# Design review: a minibinder for a PqqD family chaperone

The target was a PqqD family chaperone of lasso peptide biosynthesis from Streptomyces microflavus, possibly a single domain of the protein. Its site combined β-strands bearing aromatic and aliphatic side chains with neighboring loops and helices.

Target sequence: MSHHLQADVSIVETADGAVLLHQRTGLYWQLNSVGLHVVQGLVRGGSVEQVAEDLSRRYEVQMEQAEADIASVLQQLSEADLIRSAK

Starting binder, 92 residues: MSEERERLLKNAYLLEVVMREASPRFSEEVAERLERRGGSYVYRGMSPEELKEYLREEGLDDLIPIVDEIVENPMDFTAEELKRRIREALSQ

Structure prediction before any mutation:
């Protein structure tokens, strides 16, 4: 499973995370630094398991929580038409 | 095209700065939702209209003109100058 930002989505990194802009609608979303880490890991080709292992190690969370958090981020970004998944 | 994208991104970034600087109570609630312990790493940003309504509800009406200035001329701001201006307004 691979993940990509939609073509009409712009991202700008901030000191505390990032802002994602959907150009067609003008709506924007905020990511904290953990959320940005998740998006970057997945877009660079990391698996959910690999990103979850990295989160678990870096932020001292259980793997189950890290996987749930990643699933939640993906669901929200997909519902907002910011990200797509492909095999 | 690139210029309009840059303006929209800067507008969104500066509105986020206003929200984070303007309300210690909102900042505490936002901080929990933005920190991984709250389980939320992403959420939709407020539109200028939503932010102005939030500021009215919190008694921070003095900040509303800053929101209007950002919408009109986002490229005229730096984040550091905006933060200073907001902090000064709140210390009044």
């Amino acid at each position: 499973m691979s993940h990509h930002l939609q073509a009409d989505v712009s991202i700008v990194e901030t000191a505390d995370g990032a802002v994602l802009l959907h150009q067609r609608t003008g709506l924007y979303w905020q990511l904290n630094s953990v959320g940005l880490h998740v998006v970057q890991g997945l877009v660079r080709g990391g698996s959910v398991e690999q990103v979850a292992e990295d989160l678990s190690r870096r932020y001292e969370v259980q793997m189950e929580q890290a996987e749930a958090d990643i699933a939640s981020v993906l669901q929200q970004l997909s519902e907002a038409d910011l990200i797509r998944s492909a095999k | 095209m690139s210029e309009e994208r840059e303006r929209l991104l800067k507008n969104a970034y500066l509105l986020e700065v206003v929200m984070r600087e303007a309300s210690p109570r909102f900042s505490e609630e936002v901080a929990e939702r933005l920190e991984r312990r709250g389980g939320s790493y992403v959420y939709r940003g407020m539109s200028p209209e939503e932010l102005k309504e939030y500021l009215r509800e919190e008694g921070l009406d003095d900040l509303i003109p800053i929101v209007d200035e950002i919408v009109e001329n986002p490229m005229d701001f730096t984040a550091e100058e905006l933060k200073r201006r907001i902090r000064e307004a709140l210390s009044q």

The binder laid its first helix across the target's strands and paired a short strand and its flanking loops with the backbone of target Y28, Q30 and N32. All structures and binding effects here were computed; none were measured. Each mutant was made from the baseline, the best design up to that point, and every change was to the binder.

## 1. R5->K and L8->V

The predicted call on R5->K with L8->V was reduced binding. In the baseline's first helix, R5 hydrogen-bonded to target S10 and touched Q23, while L8 met target L21. The mutant could not be placed reliably, leaving the responsible change unknown, and both were dropped.

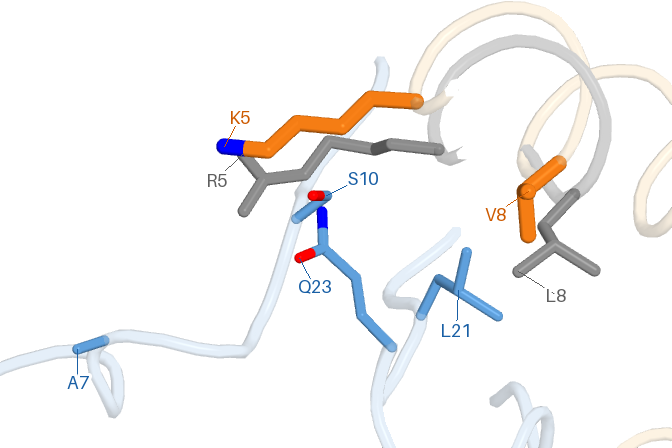
R5->K and L8->V near target S10, L21 and Q23, with old side chains gray, new ones orange and target residues blue. Each close-up shows one of several predicted models, with close polar atoms joined by dashes; the discussion ignores those that don't recur across predictions.

## 2. E16->Q and R20->L

The E16->Q, R20->L mutant showed essentially unchanged predicted binding and was not kept. In the first helix, Q16 added a hydrogen bond to the existing contact with target Q30, while L20 gave up the salt bridge to target D16. The effects may have cancelled, or both may have been small.

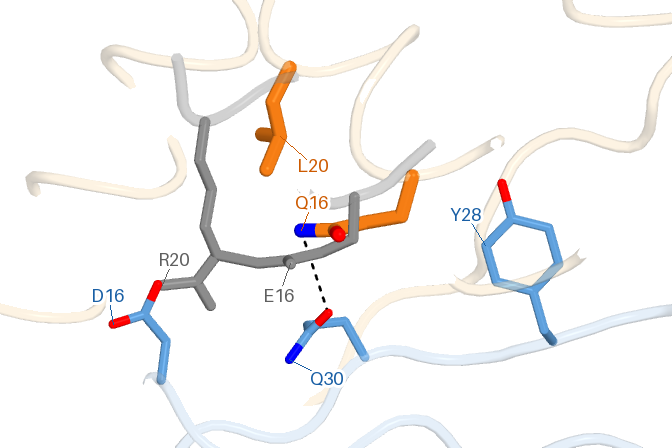
E16->Q and R20->L near target D16, Y28 and Q30.

## 3. R5->F

R5->F weakened predicted binding, so the baseline stood. No dependable bound structure emerged, but phenylalanine cannot reproduce arginine's side-chain hydrogen bond to target S10, a plausible cost.

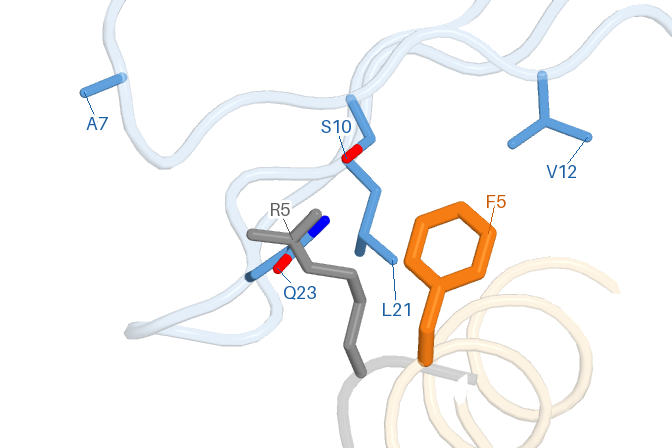
R5->F near target S10, L21 and Q23.

## 4. A12->E

A12->E was computed to be strongly unfavorable and was discarded. Binder A12, in the first helix, rested against target Y28. The mutant's placement was uncertain, but a longer, charged side chain probably fitted poorly against that ring.

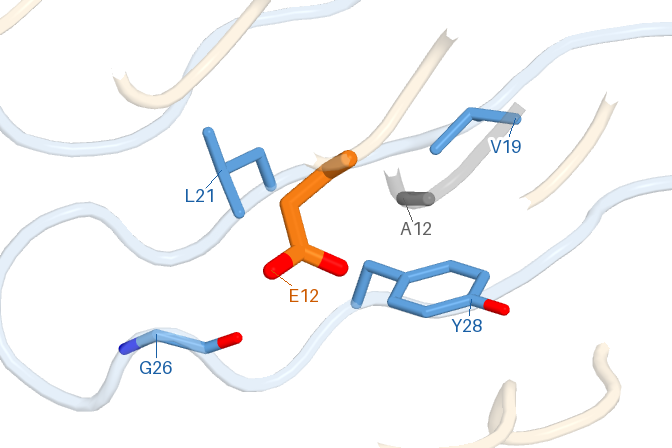
A12->E near target V19, L21 and Y28.

## 5. R36->W and G45->V

For R36->W with G45->V, the predicted verdict was an impaired binder, and neither was kept. R36, in the binder's second helix, had touched target V34 and V61, while loop residue G45 shared a backbone hydrogen bond with target Y28. With no trustworthy model of the mutant, the loss went unexplained.

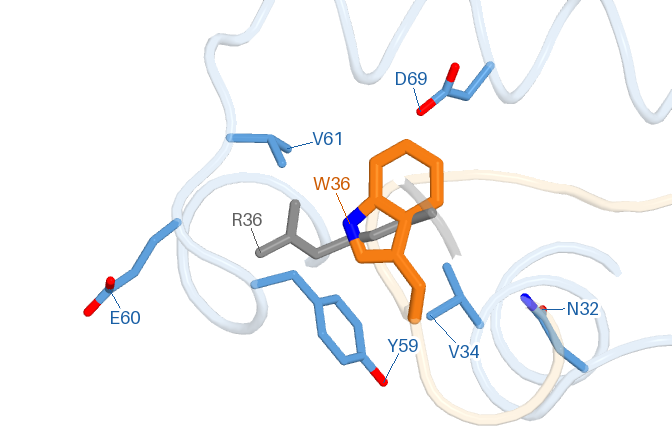
R36->W, laid onto the earlier design's pose, near target V34, Y59 and V61.

## 6. R36->Y and M46->L

The modelled outcome of R36->Y with M46->L was a loss, leaving the baseline in place. Binder loop residue M46 had bonded to target Y28 through its backbone, as leucine could in principle. An aromatic at binder position 36 had now accompanied two losses, though never alone or in a well-defined complex.

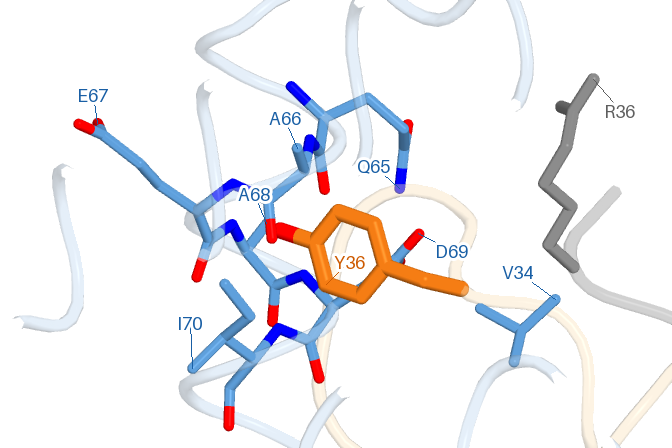
R36->Y, laid onto the earlier design's pose, near target V34, Q65 and D69.

## 7. Y13->W and Y41->L

Y13->W with Y41->L was predicted to reduce binding and was set aside. Y13, in the first helix, had touched target T14. Binder loop residue Y41 lay against target N32, V34, G35 and V73 and hydrogen-bonded to D69. Leucine lacks the hydroxyl for that bond, but the unresolved complex left the cause open.

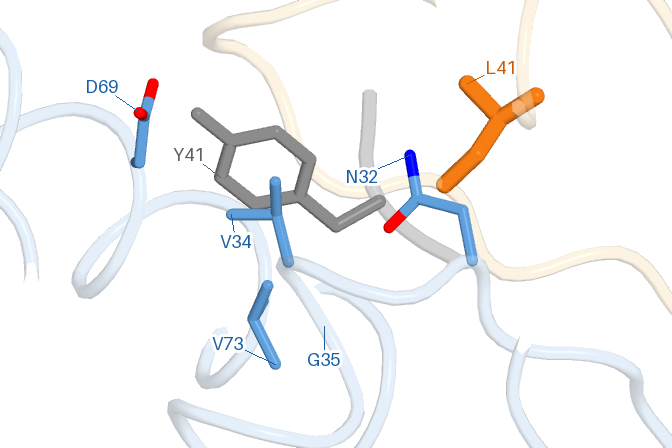
Y41->L near target N32, V34, D69 and V73.

## 8. R20->Q and R44->V

The R20->Q, R44->V mutant showed reduced predicted binding and was dropped. It removed the charge that paired with target D16 and shortened the binder strand residue lying against target W29. Either could have mattered, as the new contacts were uncertain.

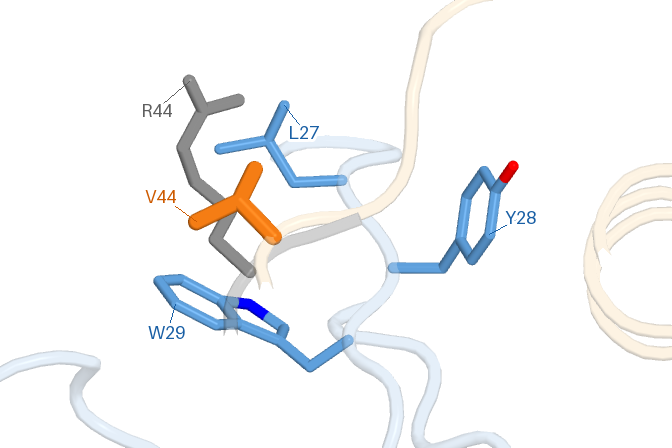
R44->V near target L27, Y28 and W29.

## 9. L15->F and R44->K

L15->F with R44->K left predicted binding about the same, and the baseline stayed. F15, in the first helix, preserved the contact with target Y28, while K44 retained target W29 and added L27. Lysine's long, positively charged side chain apparently stood in for arginine.

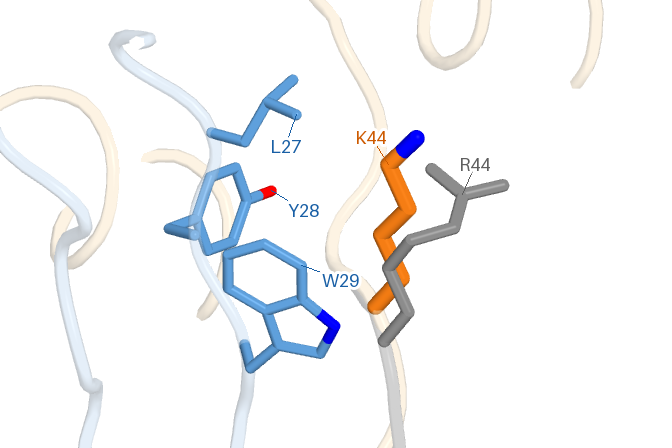
R44->K near target L27, Y28 and W29.

## 10. R44->D

R44->D was strongly unfavorable in the prediction and was rejected. No clear binding mode emerged. Short, negative aspartate probably offered target W29 neither the aliphatic surface nor the positive charge that suits an aromatic face.

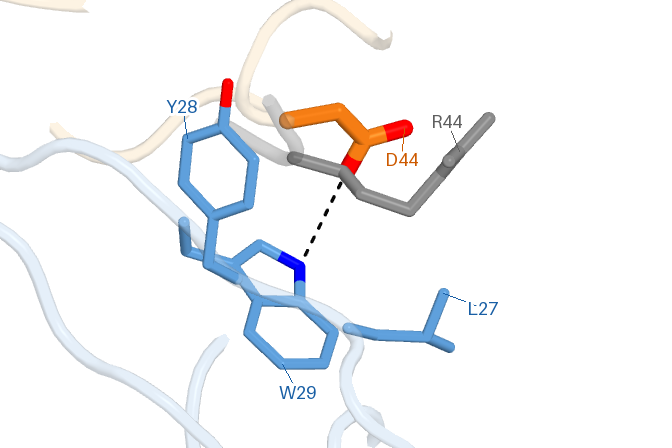
R44->D near target L27, Y28 and W29.

## 11. G45->W

The computed verdict on G45->W was an impaired binder, so it was not kept. The large, rigid indole may have disturbed the binder loop's backbone bond to target Y28, although the mutant's position was too uncertain to confirm this.

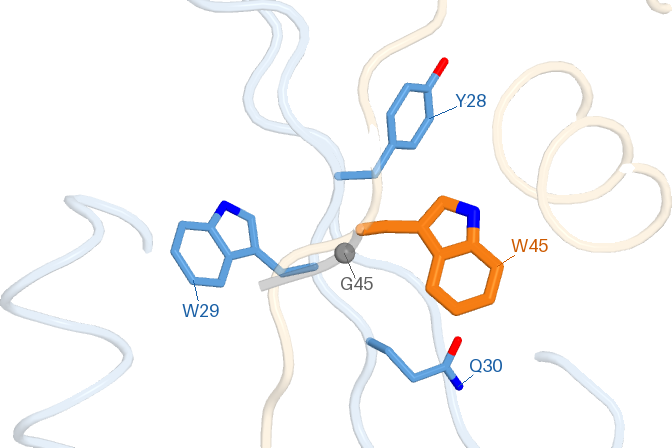
G45->W near target Y28, W29 and Q30.

## 12. E16->K and R44->V

The predicted outcome of E16->K with R44->V was a loss, and both were discarded. They reversed a charge beside target Q30 and again shortened the side chain at target W29. The recurrence cast suspicion on valine, but it was not tested alone and the complex was poorly defined.

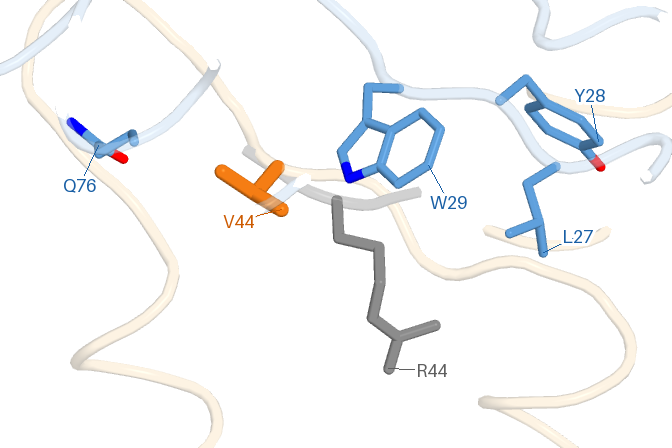
R44->V near target L27, W29 and Q76.

## 13. R5->Y and V42->Q

The predicted call on R5->Y with V42->Q was greatly reduced binding, and the baseline held. Binder strand residue V42 had nestled against target W29, L31 and Q76. Polar glutamine in that largely hydrophobic spot may have compounded the cost of an aromatic at position 5, though no reliable structure showed it.

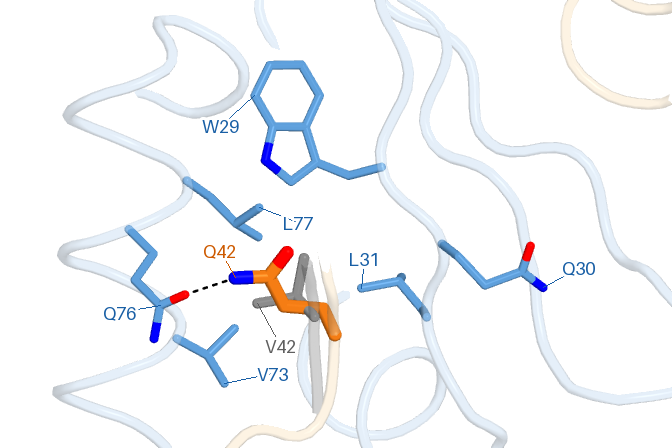
V42->Q near target W29, L31 and Q76.

## 14. R5->Q

The R5->Q mutant showed roughly unchanged predicted binding and was not adopted. Q5 still hydrogen-bonded to target S10 and touched Q23, suggesting that a suitable polar group mattered more here than positive charge.

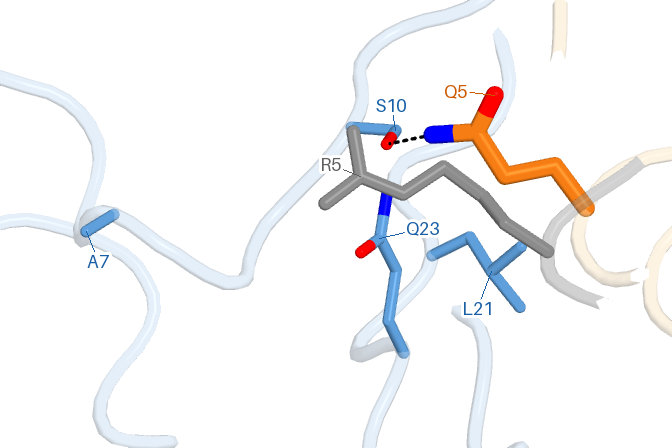
R5->Q near target S10 and Q23.

## 15. E16->S

E16->S strengthened predicted binding and became the baseline. Serine touched target Q30 just as glutamate had, so the contacts did not explain the gain. Removing a negative charge near target D16 may have helped, although the earlier paired changes that removed it brought no gain.

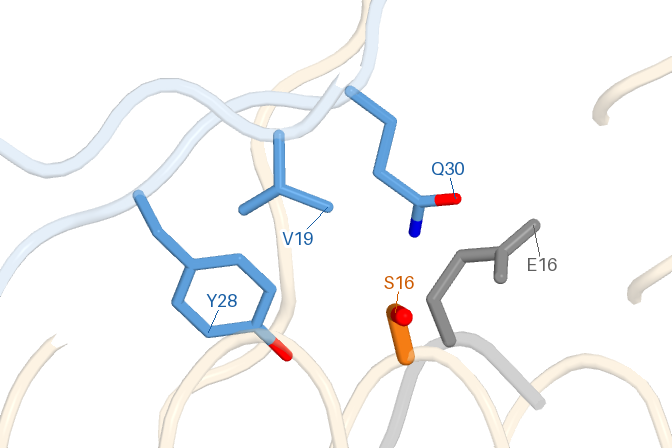
E16->S near target V19, Y28 and Q30.

## 16. S16->Y and L34->N

S16->Y with L34->N was computed to be strongly favorable, and both entered the baseline. Where serine had touched target Q30, tyrosine reached T14 and V19 and hydrogen-bonded to D16. In the binder's second helix, L34 had no consistent contact by this stage, whereas N34 bonded to the backbone of target D16 and S33 and touched N32.

Elsewhere, binder S2 gained a bond to target Q23, binder R5 reached target A7 and D8, and binder L15 lost target Y28. Both new side chains appeared to suit this partly polar patch, and neither could be credited alone.

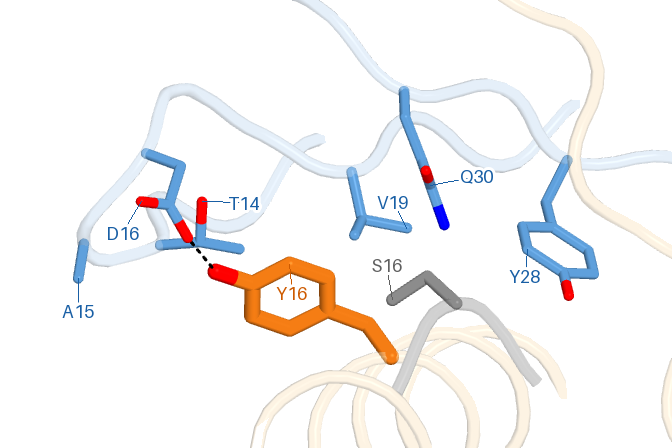
S16->Y near target T14, D16, V19 and Q30.

## 17. Y41->A and G45->L

For Y41->A with G45->L, the predicted verdict was an improved binder, and both were carried forward. A41 lost tyrosine's bond to target D69 and much of its packing, but kept the V73 contact and backbone bonds to N32 and Q76. L45 preserved the backbone bond to target Y28 and added contacts with V19, Y28, W29 and Q30.

Among other shifts, binder N11 gained a bond to target Y28 and binder V42 lost target L31. Leucine's hydrophobic packing may have outweighed the lost ring, but the two changes were not separated.

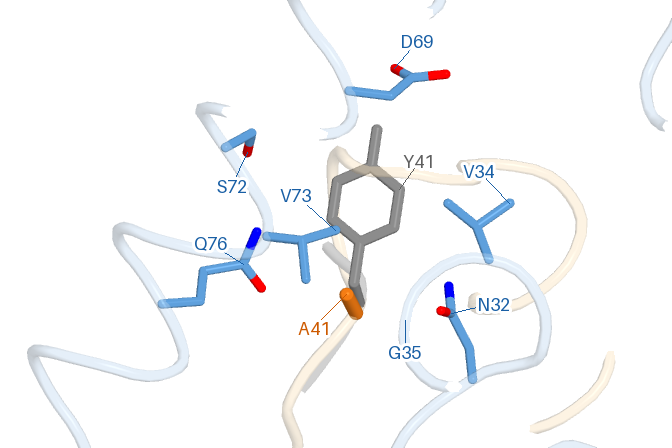
Y41->A near target N32, D69, V73 and Q76.

## 18. A41->L

The modelled outcome of A41->L was a large loss, so alanine stayed. Leucine kept the backbone bonds and added packing against target N32 and D69. However, binder R37 lost target N32 and V34, and binder N11 lost target Y28, although binder S40 and M46 gained hydrogen bonds. Since the larger tyrosine had been accommodated earlier, leucine's branched shape may have been what unsettled the loop.

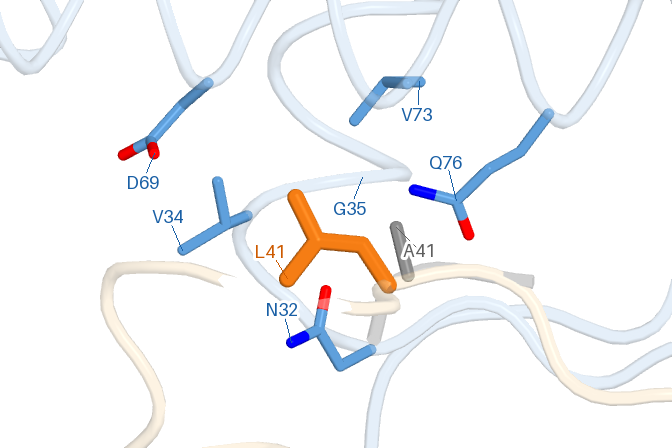
A41->L near target N32, V34, D69 and V73.

## The final design

The best design was mutant 17, which differed from the start by E16->Y, L34->N, Y41->A and G45->L. Its predicted binding was far better, and its interface was modelled with confidence.

Final sequence: MSEERERLLKNAYLLYVVMREASPRFSEEVAERNERRGGSAVYRLMSPEELKEYLREEGLDDLIPIVDEIVENPMDFTAEELKRRIREALSQ

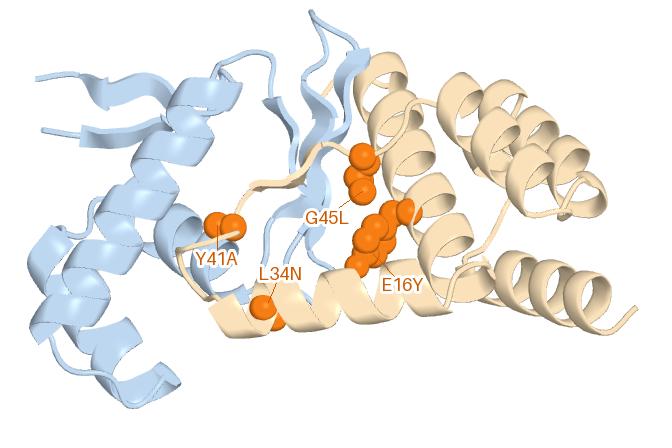
The whole final complex, with the target pale blue, the binder pale orange and side chains that differ from the start as orange spheres.

## What this target wants from a binder

The predictions favored backbone pairing of binder positions 41, 43 and 45 with target N32, Q30 and Y28. Along that segment, the preferred side chains were alanine at 41 together with leucine at 45, hydrophobic valine at 42, and a long, positive residue at 44 against target W29.

In the first helix, they favored arginine or glutamine at 5 for target S10, with leucines retained at 8 and 9 against target L21 and a small alanine at 12 against target Y28. The largest predicted gain came from tyrosine at 16 with asparagine at 34, both hydrogen-bonding to target D16. Binder R20 and R37 supplied salt bridges to target D16 and D69, though neither was tested alone.

The predictions argued most strongly against glutamate at 12, aspartate at 44 and leucine at 41, and also against phenylalanine at 5 and tryptophan at 45. Glutamine at 42, valine at 44 and aromatics at 36 appeared only in losing pairs, so the case against them was less certain.